The chemical problem at this site is how to cover exposed hydrocarbon while accommodating the charges around it. The target, a gamma-glutamylcyclotransferase AIG2-like domain-containing protein from Micrococcales, offers a mostly helical surface where leucine, valine and tyrosine sit among acidic residues and arginines. All the complexes here are computer models, and every binding outcome is a prediction drawn from them, not a measurement.

The target sequence is MTRPEERHVERIFSFGTLQDPVVQASLFGRPLVARADSLHGWALRDIRIDDAEVVALSGLDMHPALVETGSTQDVVCGAILEVTPKELVDADVYERRTFHRISVVLESGTRAWAYVPSS

The starting 71-residue minibinder is QKTMEEIFLEAAEKSKTKEDFKKLFVKLFNEERAKNGKKKKLSEDTLAKEIVLLFKKLVEQGDPRIKKFQN

Computed backbone of the complex, before any changes:
Amino acid sequence: MTRPEERHVERIFSFGTLQDPVVQASLFGRPLVARADSLHGWALRDIRIDDAEVVALSGLDMHPALVETGSTQDVVCGAILEVTPKELVDADVYERRTFHRISVVLESGTRAWAYVPSS
Amino acid sequence: QKTMEEIFLEAAEKSKTKEDFKKLFVKLFNEERAKNGKKKKLSEDTLAKEIVLLFKKLVEQGDPRIKKFQN
């Protein structure tokens, strides 16, 4: 007997657009279960998108990005999103141009993936 | 000279499935890049976030050419 909780569940910590229901519908075809949490030792900094034609698609030339500071007083608030392994791959593609994922431990003690700048 | 949004909507209008829409958009987007002197073609995967965000914007604006692809 296979229970849902016994299937592979991955966790993504998101401070941004992955929390958006329209984004979730587009990527996953369903809303995600979300739980508020925080990441210590990191801050948000805007990074610039340098391709004008890419910027014209989204209308955004800056994206907030996680930057590791090492200070426990720096906190980023966000949410844990529960995904399947396939959905994690889809999230990787969504973030791929600018970010890669790393494993972090959140304020609650929960281990989750977070997307951080690749360069 | 077409805008990227006009290219996006053209691809949406001419396509029956979301998969065909994304493929056609990427093709037309890269054709426009070539006219502007950009040699490197960008893949659907490389453009994934921007496609989703422009889609979201246009759905919020109520464009019927886009809404046919909503889940």
């Amino acid at each position: 007997m296979t229970r849902p909780e016994e299937r592979h569940v991955e966790r993504i910590f998101s401070f941004g657009t992955l929390q958006d229901p329209v984004v979730q519908a587009s990527l996953f075809g369903r809303p995600l279960v979300a739980r508020a949490d925080s990441l210590h030792g990191w801050a948000l900094r805007d990074i610039r998108i340098d391709d004008a034609e890419v910027v014209a698609l989204s209308g955004l030339d800056m994206h907030p990005a996680l930057v590791e500071t090492g200070s426990t007083q720096d906190v980023v608030c966000g949410a844990i999103l529960e995904v399947t392994p396939k959905e994690l791959v889809d999230a990787d593609v969504y973030e791929r141009r600018t970010f890669h994922r790393i494993s972090v431990v959140l304020e609650s003690g929960t281990r989750a993936w977070a997307y951080v700048p690749s360069s | 000279q077409k805008t990227m949004e006009e290219i996006f909507l053209e691809a949406a209008e001419k396509s029956k499935t979301k998969e065909d829409f994304k493929k056609l958009f990427v093709k037309l987007f890269n054709e426009e890049r070539a006219k502007n002197g950009k040699k490197k073609k960008l893949s659907e995967d490389t453009l994934a976030k921007e496609i989703v965000l422009l889609f979201k914007k246009l759905v919020e604006q109520g464009d019927p050419r886009i809404k046919k692809f909503q889940n």

The binder's third helix supplies most of the interface, running from target V93 and R96 at one end to target D20 and V22 at the other. Its first two helices reach target L57, and the second also meets target D51 and E53. Each design is made from and compared with the best one so far, which I call the template. Replacements always refer to the binder.

Versus the template, the R33K and N71L variant is predicted to be about an equally good binder. R33, on the second helix, forms salt bridges with target D51 and E53, whereas lysine finds no lasting partner. At the binder's C-terminus, L71 picks up target G29, while some packing around target A56, L57 and E53 is lost. Either the salt bridges are worth little or the new contact offsets them. The template stays.

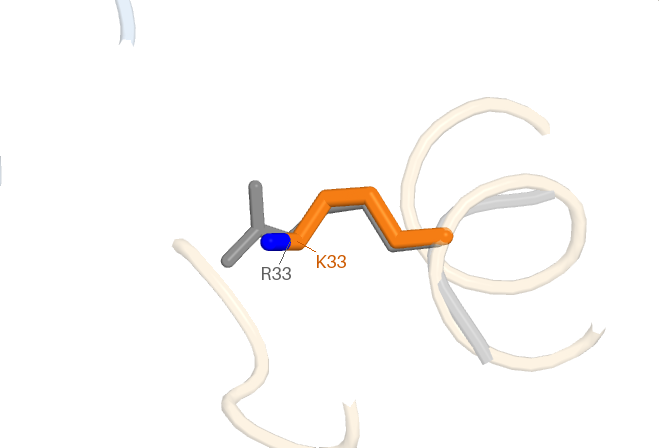
R33K, with the old binder laid onto the new pose and the old side chain in gray and the new in orange; target residues are blue in these close-ups, but none is near enough to draw here. In every panel, a dashed line is a polar contact in that particular model; a bond that most other predictions lack is treated as absent in the text.

Carrying R33Y, L47A and A48R, the binder is predicted to bind far worse than the template. No reliable complex emerges, so only the old contacts can guide us. Tyrosine cannot reproduce the salt bridges of R33, and alanine shortens a third-helix residue that grazes target V54 and L57. Arginine puts a long, charged side chain where A48 rests on target V93. Any of these could contribute.

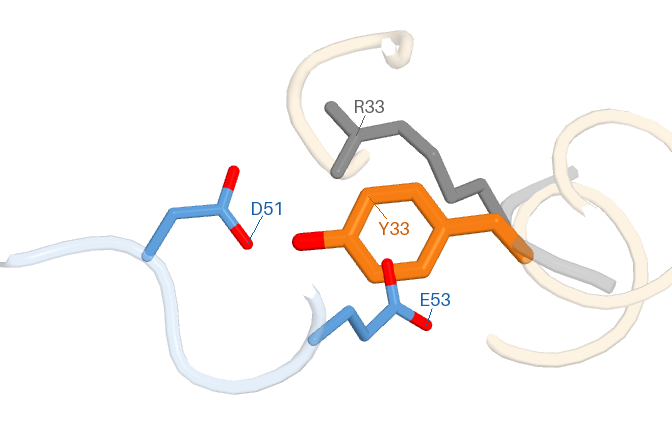
R33Y near target D51 and E53, with the variant laid onto the earlier pose.

Together, F25V, L47V and L54E appear to impair predicted binding severely. Binder F25 and L54 both lie against target L57, and L47 is at its fringe, so all three replacements disturb the same patch. The model cannot settle on a placement. Glutamate is a natural suspect, since burying a carboxylate against leucine is costly, but the two smaller valines may also matter.

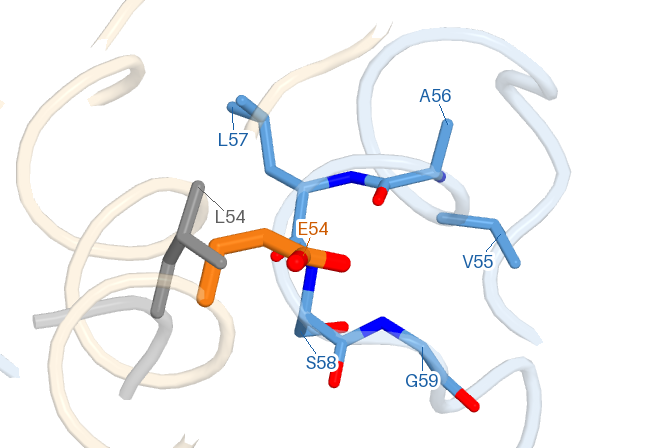
L54E beside target V55, A56, L57, S58 and G59, with the variant laid onto the earlier pose.

The F25M and V52F variant is probably a much weaker binder than the template, by prediction. Methionine replaces the ring next to target L57 with a flexible chain. V52, midway along the third helix, nestles among target V23, S26 and Y94, where a rigid phenyl ring may not fit. Crowding is only an inference, as the variant has no dependable pose.

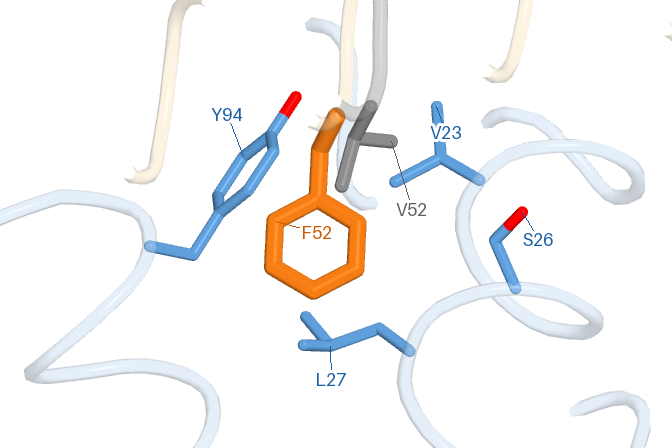
V52F among target V23, S26, L27 and Y94.

With T46W and N71H, the binder is expected to bind much like the template. Tryptophan, like threonine, lies against target R97 and keeps a backbone hydrogen bond to it, and such a bond needs no particular side chain. H71 makes no persistent contact. Meanwhile binder F25 loses target L57, R33 loses D51, and N36 loses its hydrogen bond to E53. Position 46 evidently has room, but the template is unchanged.

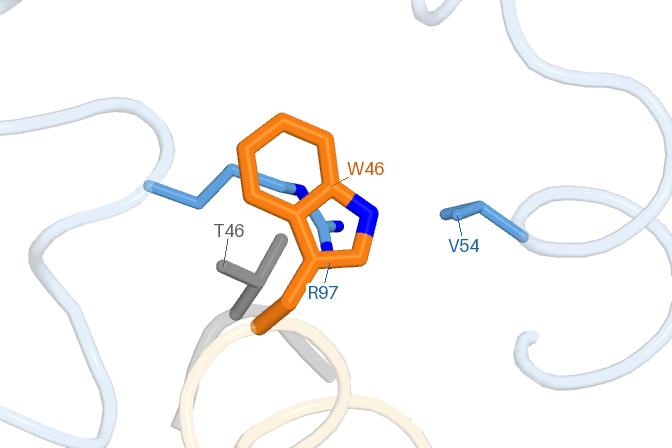
T46W next to target V54 and R97.

In the predictions, K49L with N71Q appears to impair binding greatly. K49 uses both parts of a lysine, with its hydrocarbon stem along target Y94 and its charged tip paired with target E95. Leucine offers hydrocarbon alone, and the complex is no longer well defined. Since N71 has no regular target partner, position 49 is the likelier cause.

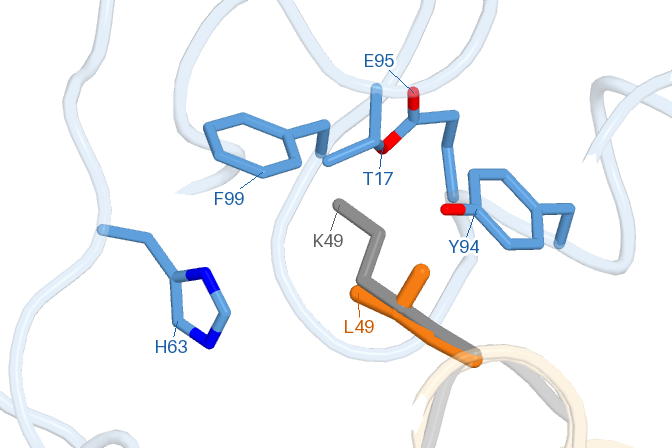
K49L near target T17, H63, Y94, E95 and F99, with the variant laid onto the earlier pose.

Versus the template, the I66M and N71Q variant is computed to be a comparable binder. Neither position 66, on the fourth helix, nor position 71 holds on to the target before or after. The pair is not adopted, but seeing N71Q tolerated strengthens the case against K49L in the previous design.

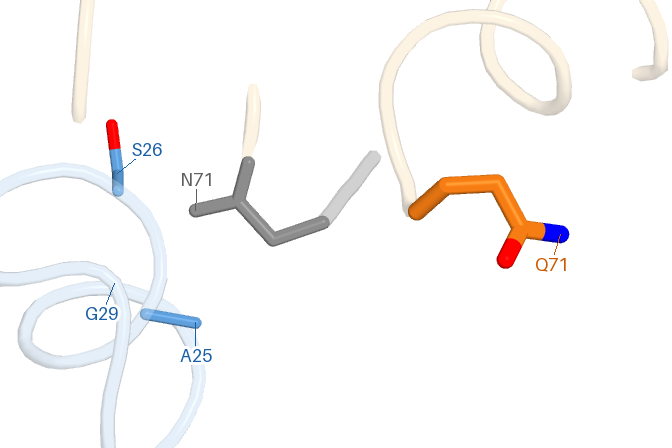
N71Q near target A25, S26 and G29.

Carrying F25V, L42M and K49R, the binder is modeled as binding like the template. Arginine preserves both the Y94 packing and the E95 salt bridge, consistent with a need for a long, positive side chain. V25 gives up target L57, while the loop residue 42 goes from brushing target V54 to resting on it. Binder L47 now meets target L57, F55 meets V22, and K38 pairs with E53. The template stays, and with F25V tolerated here, L54E or L47V looks more responsible for the earlier loss.

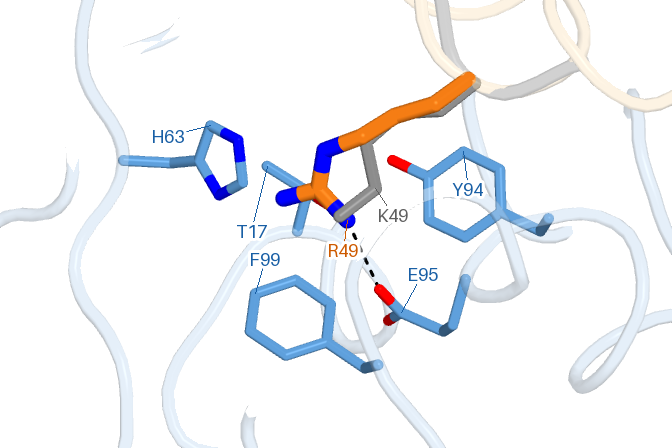
K49R near target T17, H63, Y94, E95 and F99.

L54N and K56L together appear to impair binding in the model. Asparagine puts a polar amide where L54 covers target L57. K56 lies across target D20 and V22 and forms a salt bridge with D20, which leucine cannot do. Each replacement spoils a sensible chemical match, and with no trustworthy pose their effects cannot be separated.

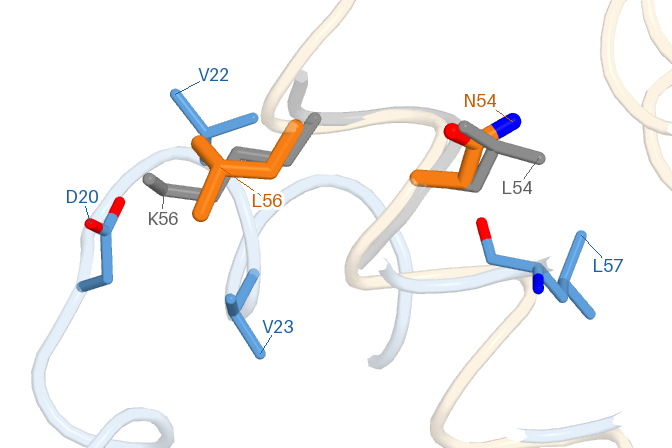
K56L and L54N with target D20, V22, V23 and L57.

The K18F, V52I and F55L variant is predicted to be a stronger binder than the template. I52 keeps target V23, S26 and Y94 and extends to L27, suggesting that this hollow can use one more carbon on a branched side chain. F18, on the second helix, lies against target S26, which lysine only skimmed, and L55 comes lightly into contact with it too. Binder V59 gains target V22 and Q70 hydrogen-bonds to S26, though M4 lets go of L57. The credit belongs to the set, which becomes the new template.

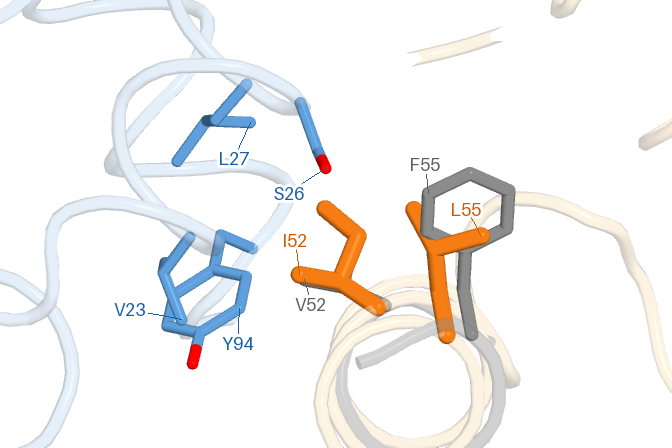
V52I and F55L with target V23, S26, L27 and Y94.

With F21L and A48I, the binder is predicted to bind far better than this template. Position 48 still sits on target V93, and isoleucine offers it more nonpolar surface than alanine does. Position 21 has no stable target contact either way, so any effect is presumably through the binder's own packing. The pose also shifts: binder M4, L42 and L47 close on target L57, F25 leaves it, and F29 and R33 stop packing against target E53. That rearrangement may matter as much as the local change. Both replacements go into the template.

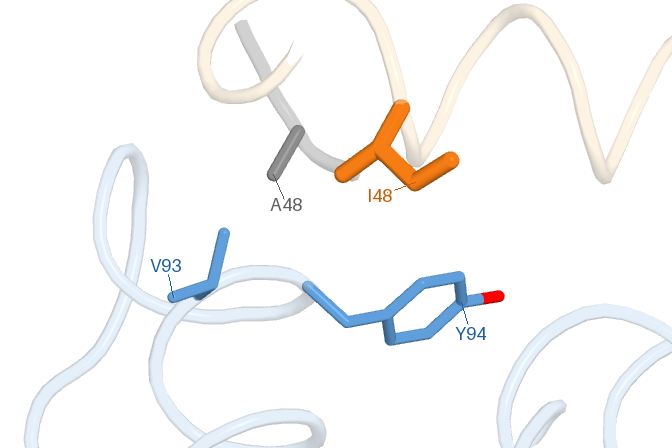
A48I beside target V93 and Y94.

F18Y and K56G appear to impair modeled binding sharply. Tyrosine adds a hydroxyl to the ring that rests on target S26. Glycine removes the whole side chain serving target D20 and V22, and it also tends to destabilize helices. No credible complex results. Both designs that remove K56 lose ground, which points to that lysine, although each carries a second replacement.

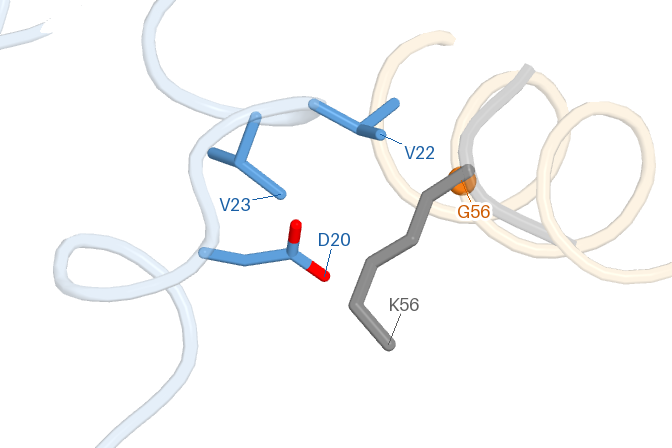
K56G near target D20, V22 and V23.

Versus the template, the D45V and E60K variant is expected to be a far weaker binder. D45, near the start of the third helix, touches target V93 and in the starting design pairs with target R96. Valine loses that charge and is less suited to the start of a helix. E60 sits near the like charge of target D20, so lysine looks attractive on paper. The binder has no convincing placement, however, and we cannot tell whether E60K hurts or is simply outweighed.

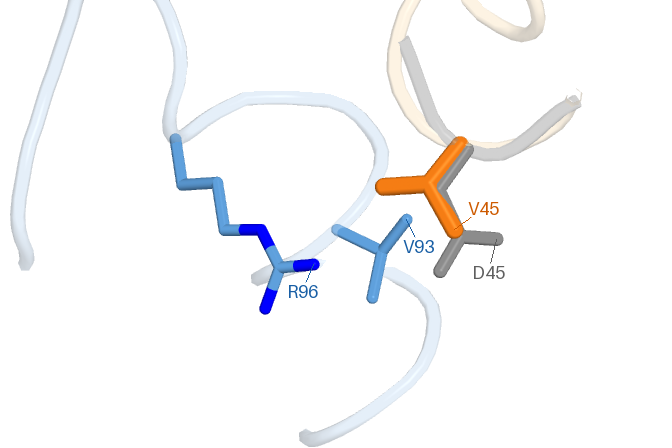
D45V near target V93 and R96, with the variant laid onto the earlier pose.

Carrying E60D and I66M, the binder is computed to bind better than the template. Aspartate is shorter but still sits close to target D20, and M66 stays off the target, so the contacts do not explain the gain. I66M made no evident difference in its earlier pairing, which hints at E60D, but that was on a different template. Both replacements are carried forward.

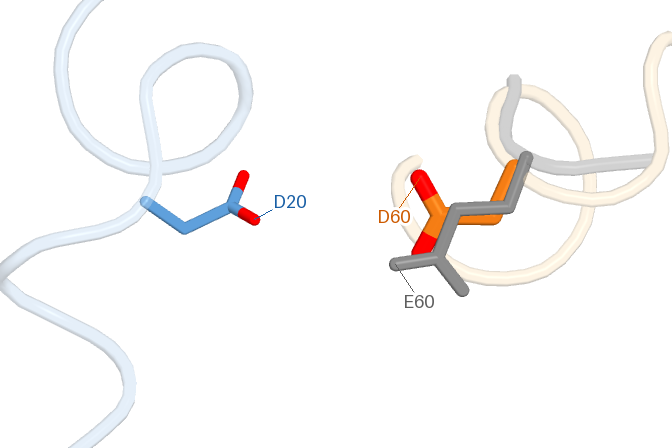
E60D near target D20.

R33Q, E50D and I52M appear to impair predicted binding heavily. R33 no longer has a consistent target partner in this template, so suspicion falls on the other two. E50 lies along target L57 and S58, and aspartate shortens that reach while drawing the charge toward the backbone. Methionine trades the compact branch of I52 for a longer, flexible chain among target V23, S26, L27 and Y94. These remain guesses, since the pose is unresolved.

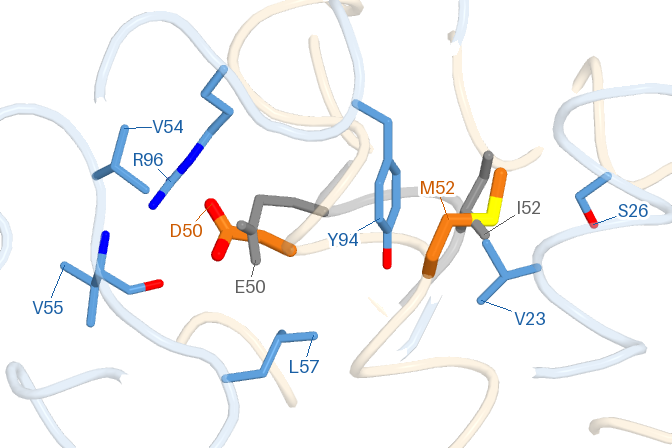
I52M and E50D with target V23, S26, V54, V55, L57, Y94 and R96.

The F29Q and E50M variant is predicted to be a weaker binder than the template. Q29, on the second helix, still touches target L57, but with a polar amide in place of an aromatic ring. M50 keeps L57 and exchanges target S58 for V54, while binder L47 slips off L57. Poorer coverage of that leucine is a plausible cause. Methionine also removes a negative charge near target R97, the salt-bridge partner of E50 in the starting design.

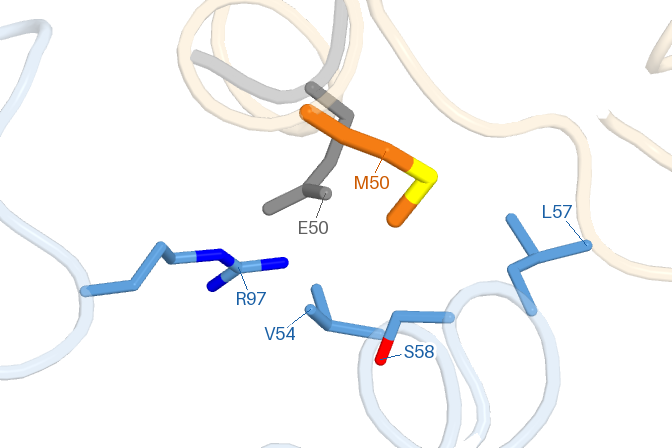
E50M with target V54, L57, S58 and R97.

With F29E and R33K, the binder is expected to bind far worse than the template. Glutamate replaces the ring on target L57 with a carboxylate, near the already negative target E53, and no well-defined complex forms. R33K was tolerated on the starting template and R33 has no firm contact to lose here, so F29E is the likelier cause.

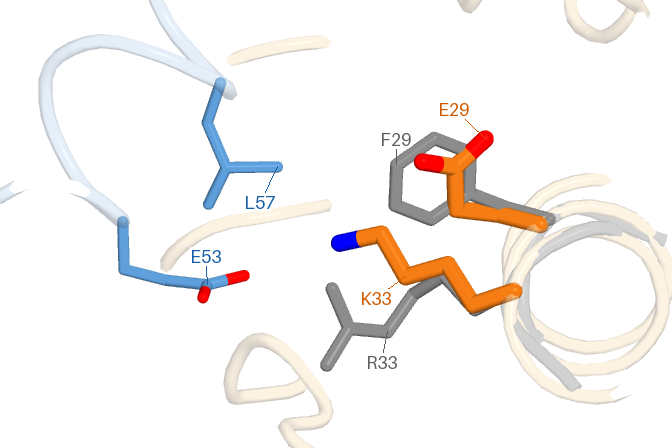
F29E and R33K near target E53 and L57, with the variant laid onto the earlier pose.

The best design overall combines K18F, F21L, A48I, V52I, F55L, E60D and I66M. It is predicted to bind far better than the start, with a confidently modeled interface.

Its sequence is QKTMEEIFLEAAEKSKTFEDLKKLFVKLFNEERAKNGKKKKLSEDTLIKEIILLLKKLVDQGDPRMKKFQN

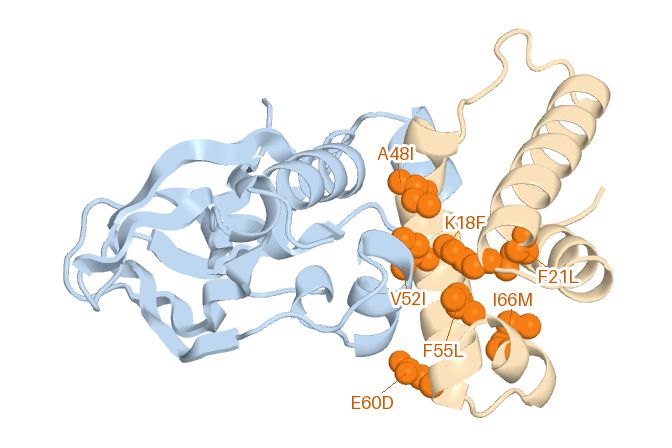
The whole final complex, with the target in pale blue, the binder in pale orange and the side chains that differ from the start as orange spheres.

For this target, the predictions favor close nonpolar packing along the binder's third helix, supported by well-placed positive charges. Isoleucine suits position 52, among target V23, S26, L27 and Y94, and isoleucine at 48 with leucine at 21 accompanies the largest gain. Target L57 is best surrounded by hydrophobic side chains, here binder M4, F29, L42 and L47. Binder F18 covers target S26, L53 covers T17, and L55 and V59 cover V22. Position 49 favors lysine or arginine for target Y94 and E95, and position 56 favors lysine for D20 and V22. D45 and E50 are worth keeping, while positions 33, 46 and 71 tolerate some variation.

The predictions argue against polar or charged replacements at 29 and 54, phenylalanine or methionine at 52, and loss of the positive charge at 49 or 56. Each of those warnings comes from designs with several replacements, so trust the recurring patterns more than any single assignment.